A nanobody against an Elysia crispata integrase zinc-binding domain-containing protein

The target, possibly a single domain of that protein, was: MPVSAADIAAETKKDPTLAGVLQFTQNGWPSYVDEENLKPYFQRKEELTVESGVLQWGLRVIIPQKFRQRMLQELYENHQGMNKTKAIARSYVYWPNLDRDIETYGKRM

The starting nanobody, numbered sequentially along its chain, was: EVQLVESGGGLVQTGDSLRLSCAASGSIFEYYVQAWFRQAPGKQRELVARVSKLIFNWYADFAKVRFTISRDTAKQTVYLQMSSLRPEDTAVYYCAVARDDKDYWGQGTQVTVSS

Folding the sequences together gives this model.
Amino acid sequence: MPVSAADIAAETKKDPTLAGVLQFTQNGWPSYVDEENLKPYFQRKEELTVESGVLQWGLRVIIPQKFRQRMLQELYENHQGMNKTKAIARSYVYWPNLDRDIETYGKRM
Amino acid sequence: EVQLVESGGGLVQTGDSLRLSCAASGSIFEYYVQAWFRQAPGKQRELVARVSKLIFNWYADFAKVRFTISRDTAKQTVYLQMSSLRPEDTAVYYCAVARDDKDYWGQGTQVTVSS
Repeated sequence: MPVSAADIAAETKKDPTLAGVLQFTQNGWPSYVDEENLKPYFQRKEELTVESGVLQWGLRVIIPQKFRQRMLQELYENHQGMNKTKAIARSYVYWPNLDRDIETYGKRM
Repeated sequence: EVQLVESGGGLVQTGDSLRLSCAASGSIFEYYVQAWFRQAPGKQRELVARVSKLIFNWYADFAKVRFTISRDTAKQTVYLQMSSLRPEDTAVYYCAVARDDKDYWGQGTQVTVSS
């Protein structure tokens, strides 16, 4: 059963990195960020939006850390090859190092 | 390349229903994200509804009860069924699809709801 929008929104507020991204996207970003985990989002800040507590980069939903393993499992359920899985994932979701996480998960299969 | 053409917009009265269609020139596979957005004059474009197989379907608060997004893969068409329309729903409605790191947008269809 897929993770709901409400689950994503609730977890986004709790996620150590995404809670900060949420605040900055809603209230404005500083001119620079020191924390490495924030830098990928800072680089994309003009394309980030918030919809009912869910962060998005363009049409992609930003997935909190807690749900990333489950998302990877669902992406591979149709027994697609690694390259196709990356292409599909890039259409739906974003998080830093998404491609690397897809590769790592695929190697364990 | 995917090309999207919206239709079904028009002038309706408060309380009416309206069905928007978005015809795609390419395949709509179960792995594509399909969405409807709207933009009223002087306002930012906002998400109305999103559908995909992999992650949740999502509706904006204003649409949760009154609007339904659906797909007909045989016709390569995405629909937005709108009911109980209000003047606040007046906007240009856009169909959008995400595929392979690219976003595709239609030209939009005008919906005007009179009081």

Nothing here was measured in an experiment; all structures and binding effects were computational predictions.

The first candidate, D101S in the binder's CDR3, improved predicted affinity for the target. Asp101 had only grazed the target's Arg60 and Arg90, whereas Ser101 made a backbone-to-backbone hydrogen bond with Arg90. The gain may therefore have come from how the loop sat. This candidate became the running best.

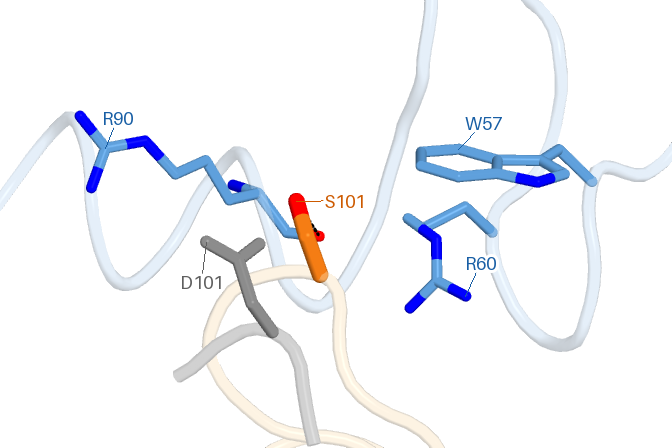
D101S is shown with the old side chain in gray, the new one in orange, and target residues Trp57, Arg60 and Arg90 in blue. Dashes in these pictures mark polar contacts in a single prediction; the description keeps to bonds found in a majority of the models.

For L54F, in CDR2, the model expected binding to hold. Leucine had rested against the target's Tyr92, and phenylalanine kept that contact while also reaching Ile88. There seemed to be room for a larger hydrophobic group but little reward for it, so leucine stayed.

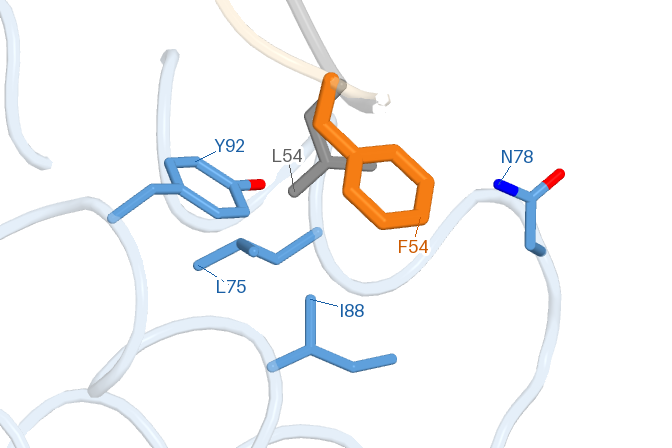
L54F is shown with target Leu75, Ile88 and Tyr92.

The computed effect of D103E, in CDR3, was strongly unfavorable. Asp103 had formed a salt bridge with the target's Arg60, lain against Leu59 and hydrogen-bonded to its backbone. With glutamate, the complex could not be modelled reliably. The charge was unchanged, suggesting that one extra methylene was enough to spoil the geometry. The mutation was dropped.

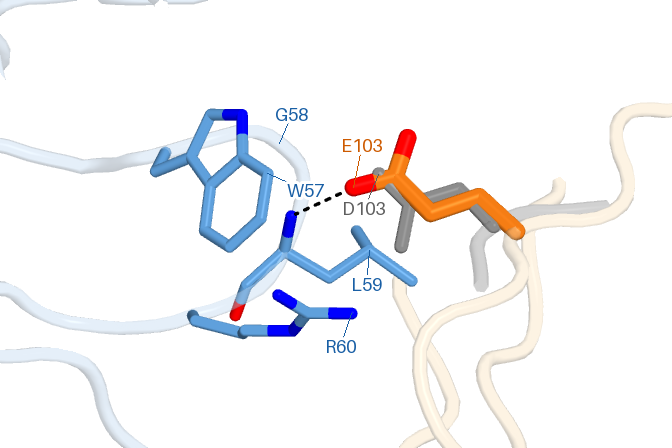
D103E is shown with target Leu59 and Arg60.

For I55R, in CDR2, the predicted verdict was neutral. Isoleucine had touched the target's Met71 and Tyr92. Arginine instead touched Pro2, formed a salt bridge with Glu74 and made a backbone hydrogen bond to Tyr92, while the binder's Phe56 picked up Ile63, Met71 and Tyr92. It looked like an even trade, and isoleucine remained.

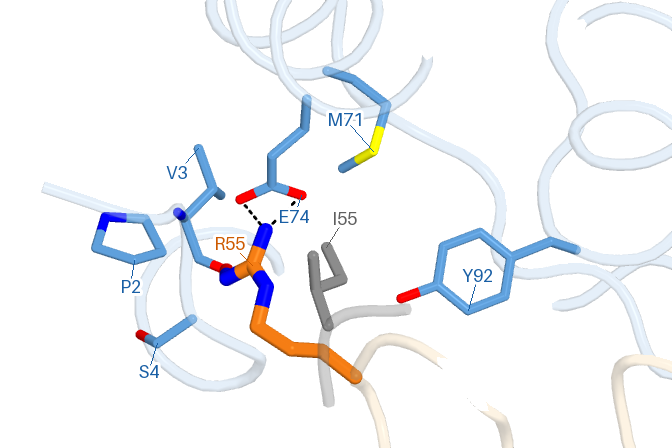
I55R is shown with target Pro2, Met71, Glu74 and Tyr92.

For modelled binding, S52K in CDR2 was harmful. The binder's Ser52 had sat against the target's Tyr92, but lysine found no stable partner. The binder's Ile55 also lost Tyr92, although its Lys53 gained that residue and its Val33 reached the target's Ser91. Lysine may have unsettled the loop around the tyrosine, and it was not kept.

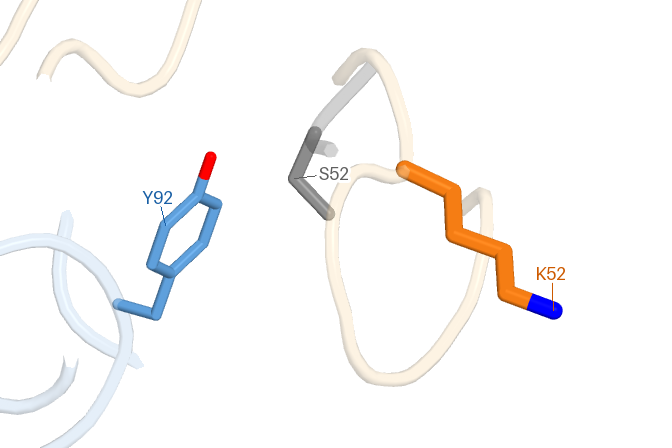
S52K is shown with target Tyr92.

Here was the takeaway for S101E: predicted binding held steady. Glutamate gave up this CDR3 position's backbone hydrogen bond with the target's Arg90 and lay against Trp57 and Arg90 instead, while the binder's Asp100 gained a backbone bond with Ser91. Since an acid did as well as serine, removing charge probably did not explain the earlier gain. Serine stayed.

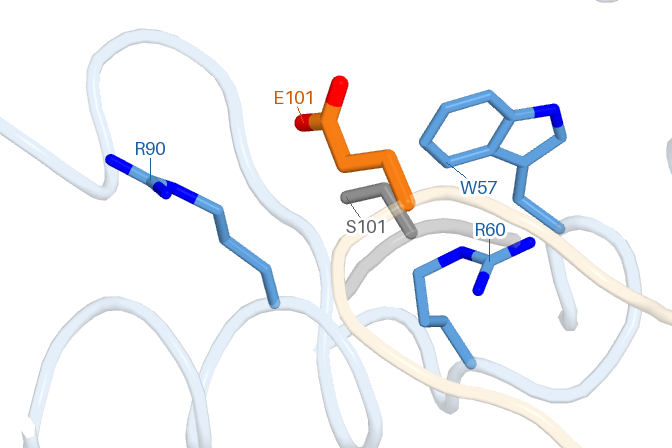
S101E is shown with target Trp57, Arg60 and Arg90.

F56H, in CDR2, left predicted affinity about where it was. Phenylalanine had nestled against the target's Ile8 and Val61, while the more polar histidine merely brushed Ser4, and the binder's Ile55 lost Tyr92. The contacts did not explain why this cost so little. The running best was unchanged.

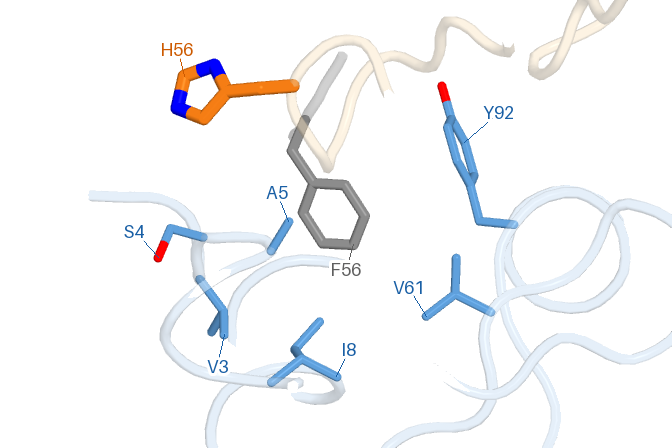
F56H is shown with target Ser4, Ile8 and Val61.

With S52E, the model expected binding to hold. Glutamate stayed against the target's Tyr92, as serine had, though the binder's Trp105 lost Leu59. A larger residue could evidently fit this CDR2 position, so size alone did not account for the lysine result. Serine was retained.

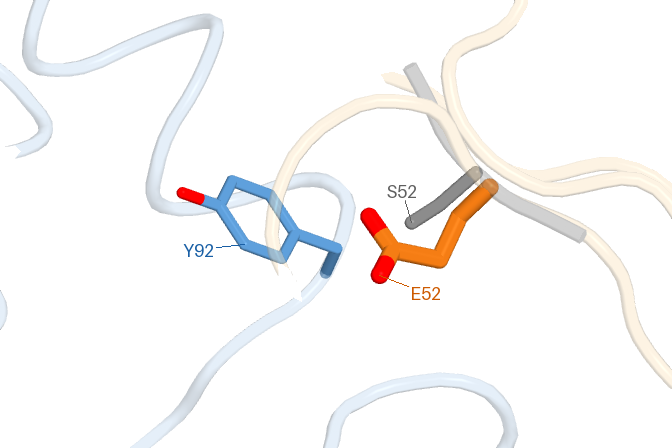
S52E is shown with target Tyr92.

The computed effect of I55V was neutral. Valine, one carbon smaller, kept the target's Tyr92 but no longer reached Met71. As with arginine, this suggested that direct contact with the methionine was dispensable at this CDR2 position. The mutation was not carried forward.

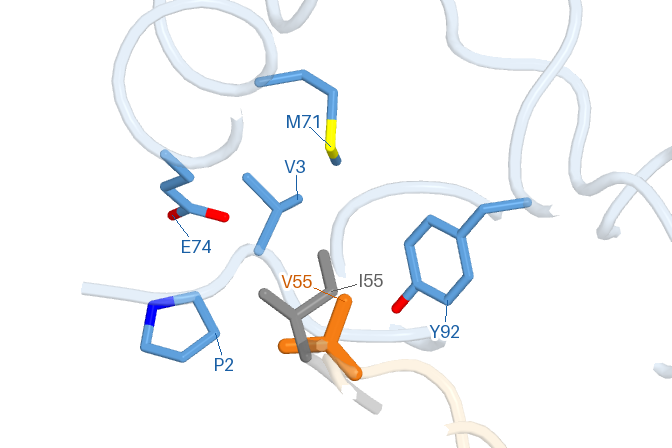
I55V is shown with target Met71 and Tyr92.

For V33A, in CDR1, the predicted verdict was a loss. Valine had touched the target's Leu59 and Tyr92, and alanine kept only Tyr92. Nearby contacts shifted too: the binder's Tyr31 replaced Tyr32 against the target's Ile88, and its Ser101 lost the backbone bond with Arg90. A lone methyl may have filled this spot too poorly, and valine stayed.

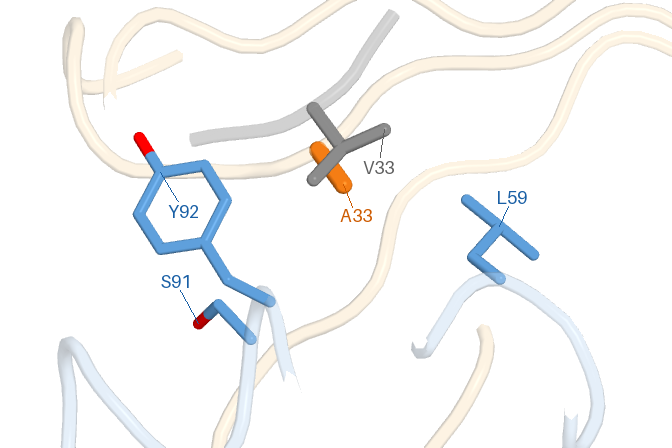
V33A is shown with target Leu59, Ser91 and Tyr92.

For modelled binding, W58I in CDR2 was beneficial. Tryptophan had covered the target's Glu51, Val54 and Gln56, and isoleucine kept Glu51 and Gln56. The binder's Lys64 gained a hydrogen bond to the target's Ser52, though its Asp61 came close to the like-charged Glu51. Perhaps the smaller side chain let the framework settle nearer the target. This became the running best.

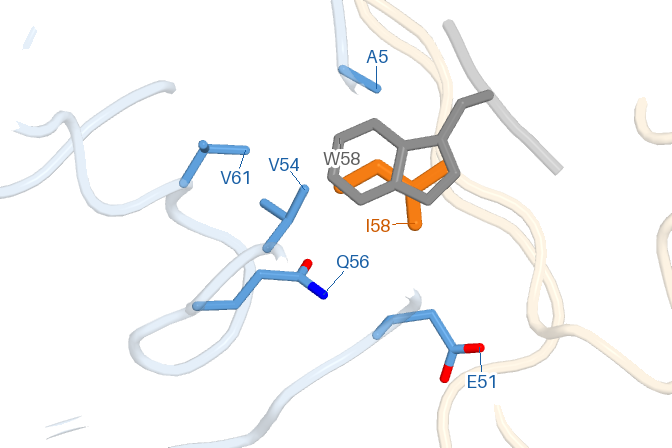
W58I is shown with target Glu51, Val54 and Gln56.

The takeaway for V33P was that predicted binding improved. Proline exchanged valine's contact with the target's Leu59 for Ser91 and kept Tyr92. The binder's Tyr31, Lys53 and Leu54 all gained backbone hydrogen bonds to Tyr92, although some packing and the backbone bond from Ser101 to the target's Arg90 were lost. Alanine had also given up Leu59, so the difference may have been proline's greater bulk and its stiffening of CDR1 beside the tyrosine. It joined D101S and W58I in the running best.

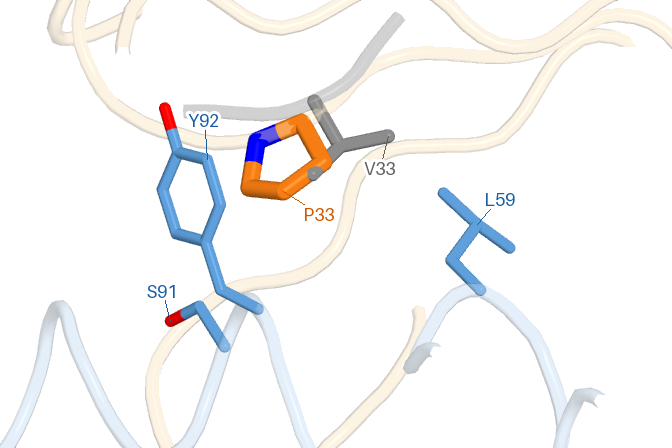
V33P is shown with target Leu59, Ser91 and Tyr92.

A98N, in CDR3, sharply weakened predicted affinity. Alanine had fitted against the target's Leu59 and Ser91. Asparagine hydrogen-bonded to Ser91 but lost Leu59, as did the binder's Phe37. The binder's Asp100 let go of the target's Arg60 and Ala87, while Ser101 gained contacts. A larger, polar group probably disturbed the packing around the leucine, and the mutation was discarded.

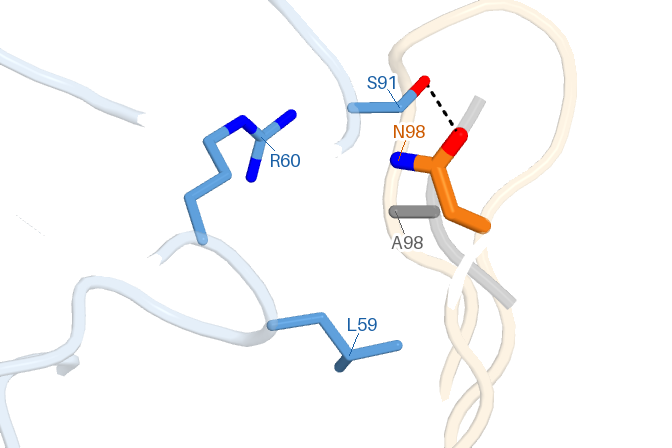
A98N is shown with target Leu59, Arg60 and Ser91.

For R99K, the model expected binding to hold. Both side chains at this CDR3 position only skimmed the target's Arg60 and Ser91. A few contacts shifted elsewhere, but exchanging one positive residue for another with so little contact apparently mattered little. Arginine remained.

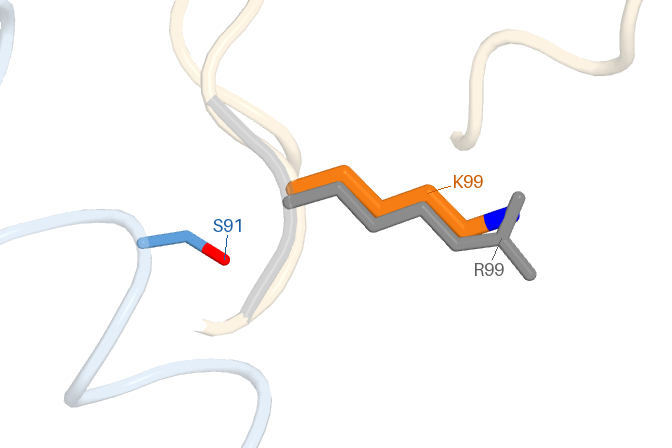
R99K is shown with target Ser91.

The computed effect of D100G, in CDR3, was neutral. Glycine lost aspartate's salt bridge with the target's Arg90 and its contact with Ala87, yet kept backbone hydrogen bonds to Arg60 and Ser91. That suggested the main chain did the useful work here. The running best stood.

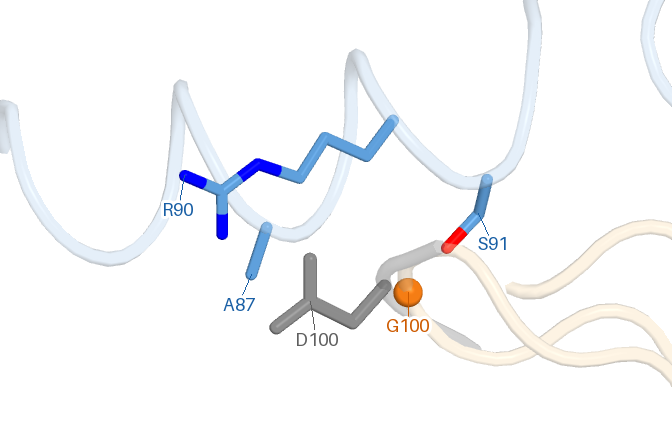
D100G is shown with target Ala87, Arg90 and Ser91.

For S52L, the predicted verdict was a heavy loss. The binder's serine had rested against the target's Tyr92, but with leucine no dependable binding arrangement emerged. Its branched, nonpolar shape may have fitted badly where glutamate had been tolerated, though that was before proline entered CDR1. The mutation was dropped.

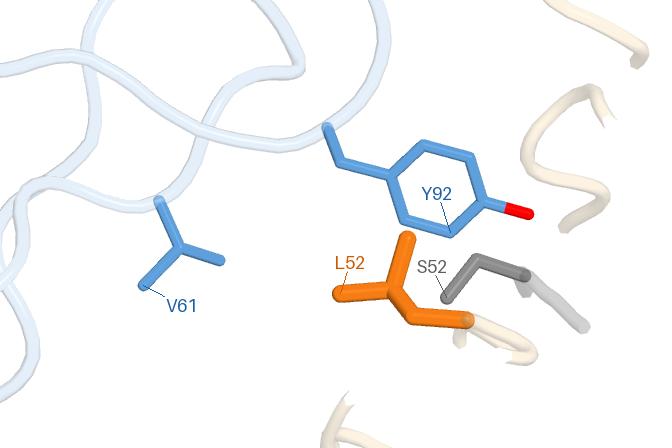
S52L is shown with target Val61 and Tyr92.

For modelled binding, D100N was inconsequential. Asparagine replaced the salt bridge to the target's Arg90 with a hydrogen bond, preserving the Ala87 contact and the backbone bonds to Arg60 and Ser91. Like glycine, it suggested that the charge was optional. Aspartate stayed.

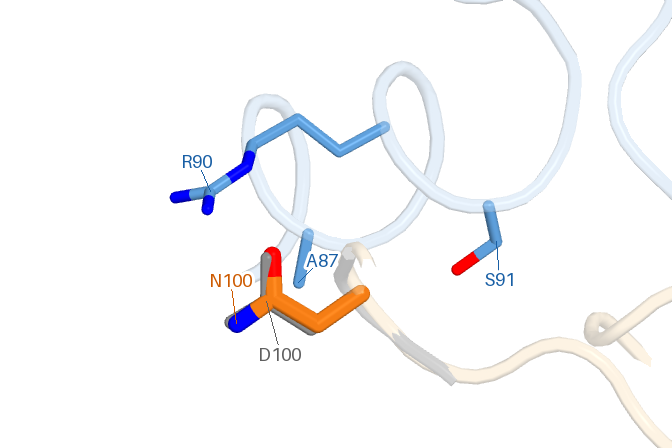
D100N is shown with target Ala87, Arg90 and Ser91.

The best design overall carried V33P/W58I/D101S and was predicted to bind far better than the start, with a confidently modelled interface.

Its sequence was: EVQLVESGGGLVQTGDSLRLSCAASGSIFEYYPQAWFRQAPGKQRELVARVSKLIFNIYADFAKVRFTISRDTAKQTVYLQMSSLRPEDTAVYYCAVARDSKDYWGQGTQVTVSS

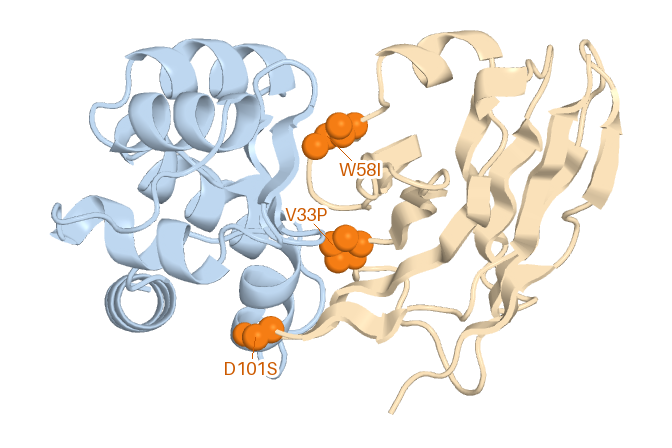
The final complex is shown with the target in pale blue, the binder in pale orange, and side chains that differ from the start as orange spheres.

So what did this target want? The predictions favored a close fit around its helical Tyr92 and its loop residue Leu59. Around the tyrosine, they favored proline at binder position 33, serine or glutamate at 52, and backbone hydrogen bonds from CDR1 and CDR2. Around the leucine, they favored the binder's Phe37, a small Ala98, and Asp103, whose short acidic side chain also paired with the target's Arg60. Isoleucine was preferred to tryptophan at binder position 58, and serine to aspartate at 101, where glutamate also served. Binder positions 54, 55, 56, 99 and 100 tolerated the substitutions tried.

The predictions argued against alanine at binder position 33, lysine or leucine at 52, asparagine at 98 and glutamate at 103. More broadly, they favored preserving the fit at these sensitive positions over adding a salt bridge or hydrogen bond for its own sake.